# Editing a minibinder against a DUF2218 domain

The target is a DUF2218 domain-containing protein from Actinomycetes.

Target sequence: MSDERSSTASVSTTSPERYAKQLAAHLGRRAQVRQIDGDTEITFDEGACLLQPGDNVLHLRASSRDEDGLAIVKDVVGRHLERFGQRHELRVDWHDE

Starting binder: NLSYEEQAREILYRLYKAGFGPEMGDFYVEVIRNPKEASDEEVEDVLFAAENISEELLELVKNYIEEVRRLQ

This is the structural model for those sequences.
Amino acid sequence: MSDERSSTASVSTTSPERYAKQLAAHLGRRAQVRQIDGDTEITFDEGACLLQPGDNVLHLRASSRDEDGLAIVKDVVGRHLERFGQRHELRVDWHDE
Amino acid sequence: NLSYEEQAREILYRLYKAGFGPEMGDFYVEVIRNPKEASDEEVEDVLFAAENISEELLELVKNYIEEVRRLQ
């Protein structure tokens, strides 16, 4: 717990639930997906990402045991979300904690 | 006019070009190849993906799925 590294992003969108579902559907073939009361947790070998739909926003929290794993989780989740939402210019700006 | 098989290939090609290819584990392949077997929710997910690519692709996918599902 205390050695976890994390990063967050808040993605402005009018479709936070749909993007979370789209990410889960695509990444769930290669990662474990768990639903938690409307939140989605995607777990990779390298770490995990929690997707939390809010009011016109999708909150992301990436975590890993080390900086290299965190970078991988941020890249995979961020790159896929930006690609899915490129028509609507979705931006994922990570803030390391 | 394209056959349904040709329409399926065109849709999958456009999804691939937009970055929904094999590296992303695109389940849309099963929906496009077997629209009758897909749930309404799975169809909505494919339509959402198509809408995020273009209105033209959305209409193509929507019409294709409707036509194939009507067949017996």
């Amino acid at each position: 717990m205390s050695d976890e590294r994390s990063s967050t992003a808040s993605v402005s969108t009018t479709s936070p639930e749909r993007y979370a579902k789209q990410l889960a559907a695509h990444l769930g073939r290669r990662a474990q997906v768990r639903q938690i009361d409307g939140d989605t947790e995607i777990t990779f070998d390298e770490g995990a990402c929690l997707l939390q739909p809010g009011d016109n926003v999708l909150h992301l929290r990436a975590s890993s045991r080390d900086e290299d794993g965190l970078a991988i989780v941020k890249d995979v989740v961020g790159r896929h979300l930006e690609r899915f939402g490129q028509r609507h210019e979705l931006r994922v700006d990570w803030h390391d904690e | 006019n394209l056959s349904y098989e040709e329409q399926a290939r065109e849709i999958l090609y456009r999804l691939y070009k937009a970055g929904f290819g094999p590296e992303m584990g695109d389940f849309y392949v099963e929906v496009i190849r077997n629209p009758k077997e897909a749930s309404d929710e799975e169809v909505e997910d494919v339509l959402f993906a198509a809408e995020n690519i273009s209105e033209e692709l959305l209409e193509l996918v929507k019409n294709y799925i409707e036509e194939v599902r009507r067949l017996q």

All structures and outcomes here are computational predictions, and none has been confirmed by experiment.

## Mutant 1: N52D

N52D is predicted to bind worse than the starting design, which is the first parent. In the binder's third helix, N52 hydrogen-bonds to target Y19 and rests against Y19 and F84. With aspartate, the binder has no reliable placement on the target. A negative charge may be costly beside these aromatic rings, where a neutral amide is comfortable.

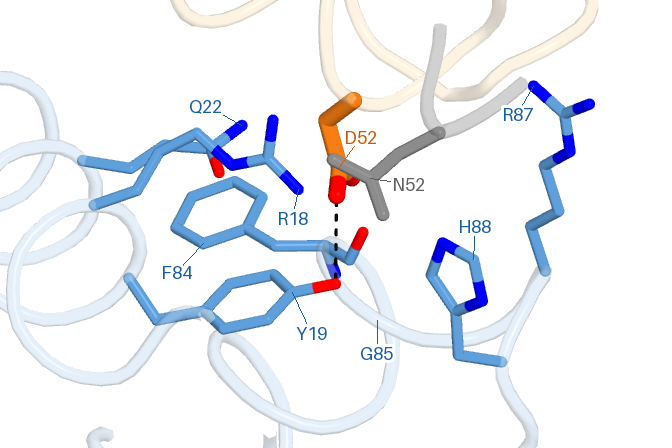
N52D near target Y19, F84 and R87, with the old side chain in gray, the new one in orange and target residues in blue. Here and below, any dashes link polar atoms that lie close in one sampled model; the discussion ignores those that don't recur across predictions.

## Mutant 2: M24Y + F48P + S54A

The modelled interface deteriorates with M24Y + F48P + S54A, and the pose becomes uncertain. In the parent, loop residue M24 nestles against target H80, R83 and F84, helical F48 covers target S15, R18, Y19 and Q22, and S54 only grazes target R87. Proline removes a broad ring and tends to break helices, while tyrosine is bulkier and stiffer than methionine. Either could be responsible.

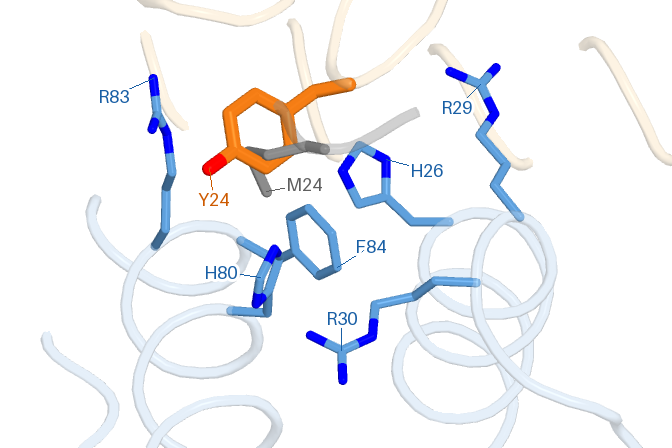
M24Y among target H26, H80, R83 and F84.

## Mutant 3: P22A

P22A is expected to leave affinity about the same. Neither proline nor alanine at this binder loop position makes lasting contact with the target, and the loop seems not to need proline's rigidity. The parent stays.

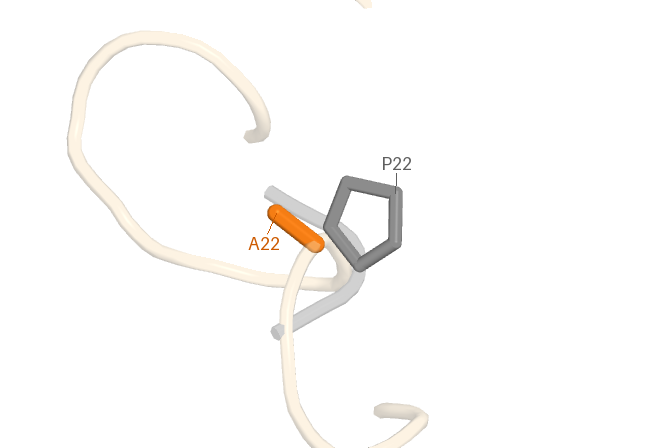
P22A, with no target residue near enough to be drawn.

## Mutant 4: E41D

With E41D, predicted binding holds steady. E41, in the binder's third helix, lies against target K21 and forms a salt bridge with it. The shorter aspartate keeps the bridge but loses the packing. Elsewhere, gains such as a backbone hydrogen bond from binder A18 to target Q86 accompany losses at binder M24 and F48. The edit is not kept.

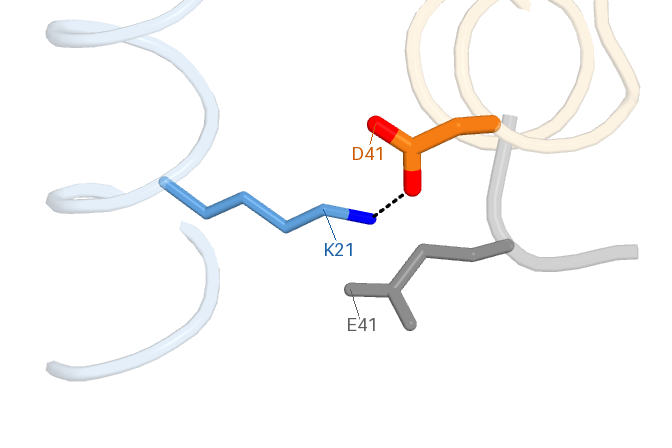
E41D beside target K21.

## Mutant 5: P22D

P22D is predicted to bind about as well as the parent. Unlike proline, the aspartate engages target R29, through a backbone hydrogen bond. Binder E23 also reaches target H26 and binder E51 bonds to target H88, but binder M24 loses target H80. The new contacts bring no net advantage, so proline remains.

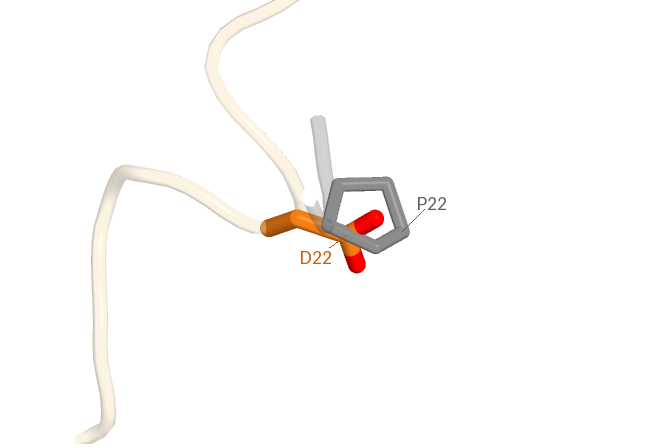
P22D, shown without target residues because none is close enough.

## Mutant 6: E44Q

E44Q leaves the modelled interface essentially unchanged. Both the acid and the amide only brush target R18 from the binder's third helix, so the charge probably contributes little in this parent. The edit is dropped.

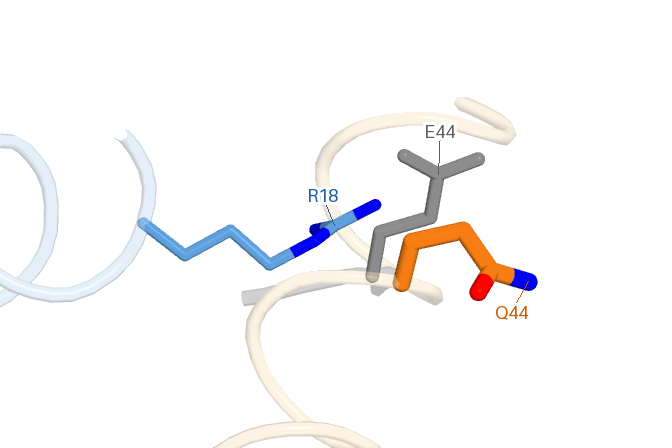
E44Q next to target R18.

## Mutant 7: N52T

N52T is expected neither to help nor to hurt. Threonine still touches target F84, but gives up asparagine's contacts with target Y19 and hydrogen-bonds to target Q22 instead. Binder M24 slips off F84. Another small, neutral polar residue apparently serves where aspartate does not, though the parent keeps its asparagine.

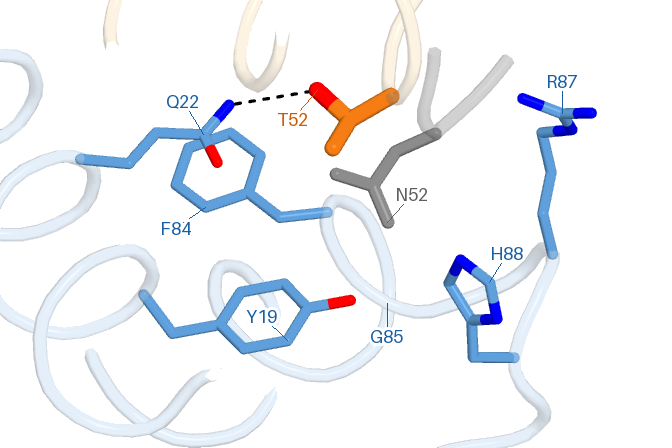
N52T with target Y19, Q22, F84 and R87.

## Mutant 8: D45N

D45N is predicted to boost binding, and the mutant becomes the parent. In the binder's third helix, D45 leans on target K21 and forms a salt bridge with it. Asparagine instead hydrogen-bonds to target R18 and makes a backbone hydrogen bond with target Q22. Binder A18 gains its bond to target Q86 and binder F20 meets target R83, while binder F48 leaves target S15.

An amide can both donate and accept hydrogen bonds, which may suit this spot better than an exposed charge pair. The gains at A18 and F20 also appear with the neutral E41D, so they are unlikely to be the whole explanation.

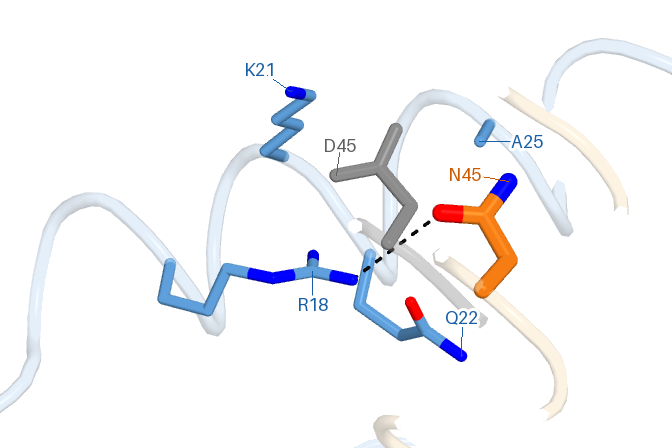
D45N facing target R18, K21, Q22 and A25.

## Mutant 9: E23K + N45D + F48M

E23K + N45D + F48M is predicted to bind far worse, and no dependable pose emerges. In the parent, loop residue E23 forms a salt bridge with target R79, N45 bonds to target R18 and Q22, and F48 lies across target R18, Y19 and Q22. The mutant reverses a charge near an arginine, undoes the previous gain and trades a flat ring for a flexible chain. The starting design docks with D45, so the other edits are likelier causes of the lost pose.

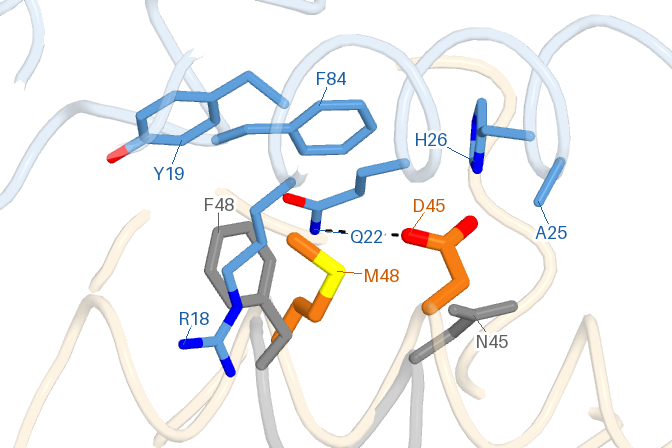
N45D and F48M opposite target R18, Y19, Q22 and F84.

## Mutant 10: N52G

N52G is expected to reduce affinity sharply. In this parent, N52 hydrogen-bonds to target Y19, touches target F84 and pairs its main chain with that of target R87. With glycine, the binder finds no convincing placement. Losing the side chain and loosening the helix may be more than this version of the interface can absorb.

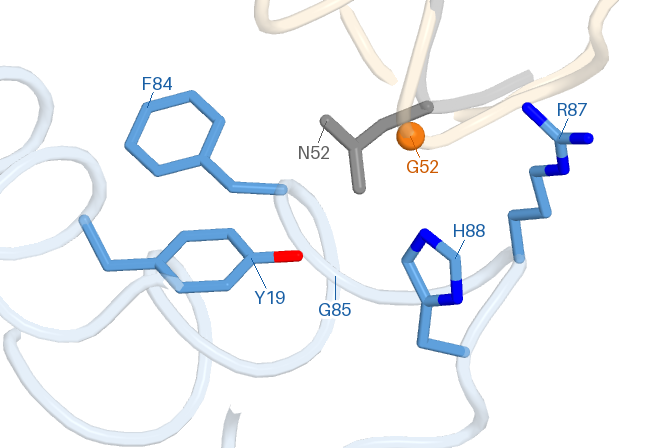
N52G near target Y19, F84 and R87.

## Mutant 11: F27L

The modelled interface improves with F27L, which is carried forward. F27, in the binder's second helix, sits against target H26 and F84, whereas leucine rests against target R29. A smaller aliphatic group may fit better along the hydrocarbon stretch of that arginine. Aromatic contacts at this position are evidently dispensable in the prediction.

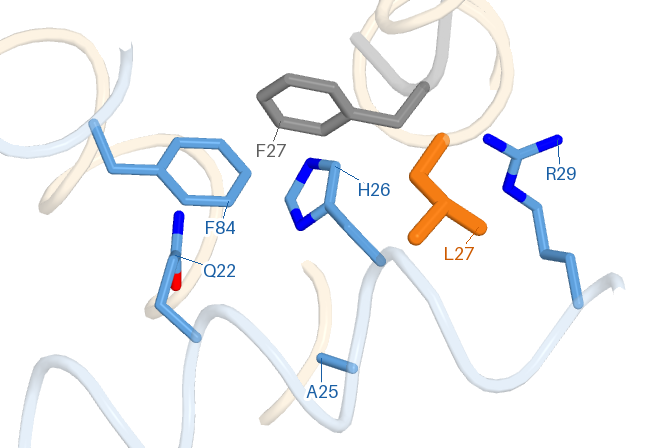
F27L with target A25, H26, R29 and F84.

## Mutant 12: I53V

I53V is predicted to diminish binding. I53, in the binder's third helix, skims target Q86 and R87, and valine skims only R87. The larger changes lie elsewhere: binder A18, F20 and E23 lose their contacts with target Q86, R83 and R79, respectively. Binder M24, L27 and E44 gain contacts with target H26, A25 and R18. The smaller side chain may shift the binder unfavorably in this parent, which stays in place.

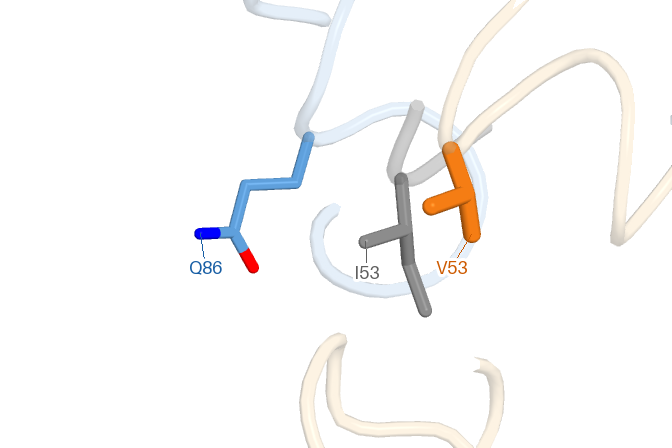
I53V beside target Q86.

## Mutant 13: N52G

On the parent carrying L27, N52G is again predicted to bind much worse. This time a pose remains. Glycine keeps the main-chain hydrogen bond with target R87 but loses asparagine's contacts with target Y19 and F84. Binder N45 also loses its backbone bond to target Q22, and a regained salt bridge between binder E41 and target K21 does not appear to compensate.

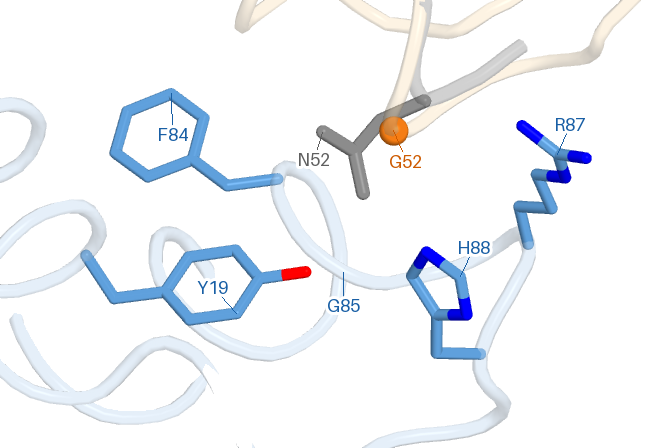
N52G on the L27 parent, with target Y19, F84 and R87.

## Mutant 14: L27M + N52G

L27M + N52G is expected to enhance affinity, and this mutant is the new parent. G52 again retains only the main-chain bond with target R87. Where L27 touches target R29, the longer methionine reaches both H26 and R29, and binder M24 gains a backbone hydrogen bond with target H26.

This mutant differs from the previous one only at position 27, so methionine makes the difference when G52 is present. A firmer hold around target H26 may offset the missing asparagine. L27M is not tested alone, so it is unknown whether glycine contributes or is merely tolerated.

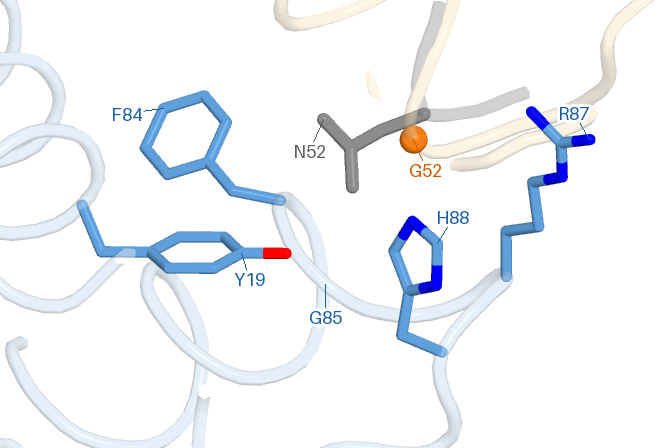
The N52G edit of the double mutant, near target Y19, F84 and R87.

## Mutant 15: A49N

A49N is expected to hurt badly. A49, in the binder's third helix, makes only glancing contact with target Q22 and F84, yet with asparagine the complex cannot be placed with confidence. There is probably too little room for a larger, polar group beside the target's ring.

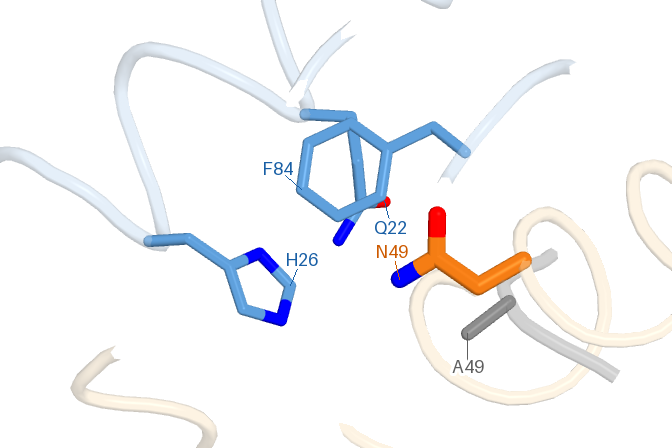
A49N near target Q22, H26 and F84.

## Mutant 16: A18V + E23L

With A18V + E23L, the modelled interface deteriorates severely and the pose is unresolved. In the parent, A18 in the first helix makes a backbone hydrogen bond with target Q86, and E23 lies loosely near target H26, R29 and R30. Branched valine could crowd that bond, and leucine removes an acid from basic surroundings. The two effects cannot be separated.

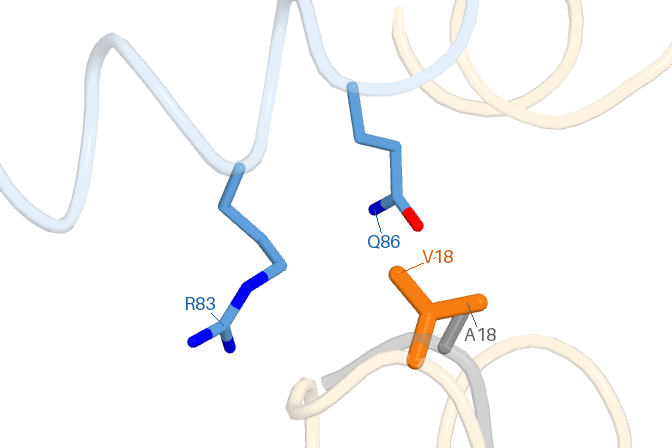
A18V overlaid on the parent's pose, with target R83 and Q86.

## Mutant 17: E23D + I53V + L58H

E23D + I53V + L58H is predicted to bind better, and all three edits are kept. D23 preserves the negative charge but brushes only target H26, no longer R29 or R30. V53 grazes target Q86 and R87 as isoleucine does, and position 58, in the fourth helix, has no consistent target contact before or after. Binder A49 now settles against target F84.

These modest changes do not clearly explain the gain, and no single edit can take credit. I53V is unfavorable alone on an earlier parent, so its effect may depend on context.

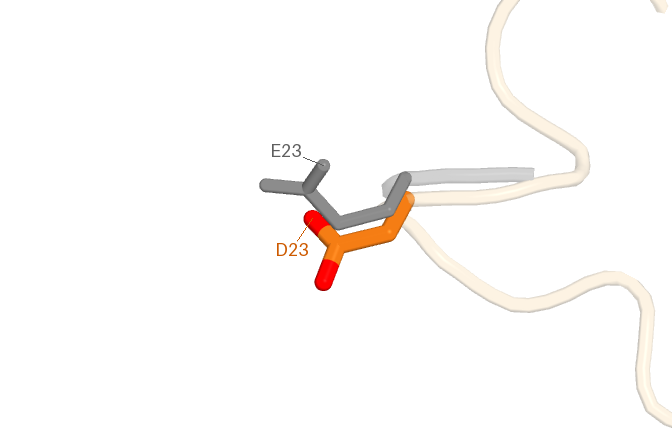
E23D, with no target residue within drawing range.

## The final design

Mutant 17 is the best design overall. It carries E23D + F27M + D45N + N52G + I53V + L58H, has a confidently modelled interface and is predicted to bind far better than the start.

Final binder: NLSYEEQAREILYRLYKAGFGPDMGDMYVEVIRNPKEASDEEVENVLFAAEGVSEELHELVKNYIEEVRRLQ

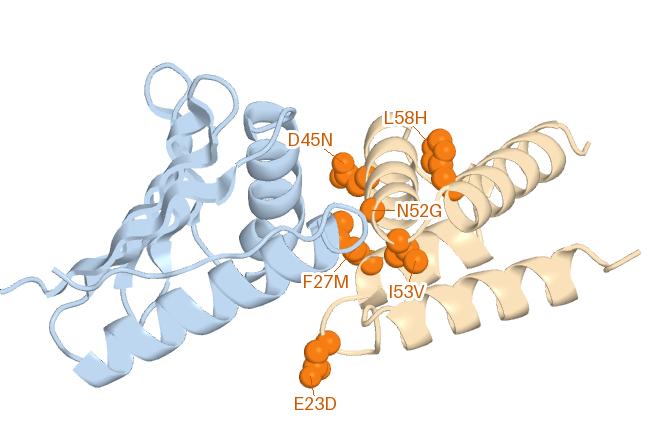
The final complex, with the target in pale blue, the binder in pale orange and side chains that differ from the start as orange spheres.

## What this target wants from a binder

The predictions favor hydrophobic cover for the target's helical face. Binder F20 and M24 meet target R83 and F84, with M24 also reaching H26 and H80. Binder F48 spans target R18, Y19 and Q22, and a small A49 fits against target F84. At binder position 27, leucine is preferred to phenylalanine, and methionine to leucine when G52 is present.

Polar contacts surround this core. A neutral amide at binder position 45 is favored over an acid, bonding to target R18 and Q22, and binder Y28 also bonds to Q22. Backbone hydrogen bonds link binder A18, E44 and G52 to target Q86, R18 and R87, respectively. Binder D26 forms a salt bridge with target R29, as E51 and E55 do with target R87, although these acids are never varied.

The predictions disfavor asparagine at binder position 49, aspartate at 52, and glycine at 52 without M27. Replacing A18, M24 or F48, or removing the acid at 23, also looks risky, though that evidence comes only from combined edits. Binder positions 22, 41 and 44 tolerate the substitutions tried, with no predicted gain.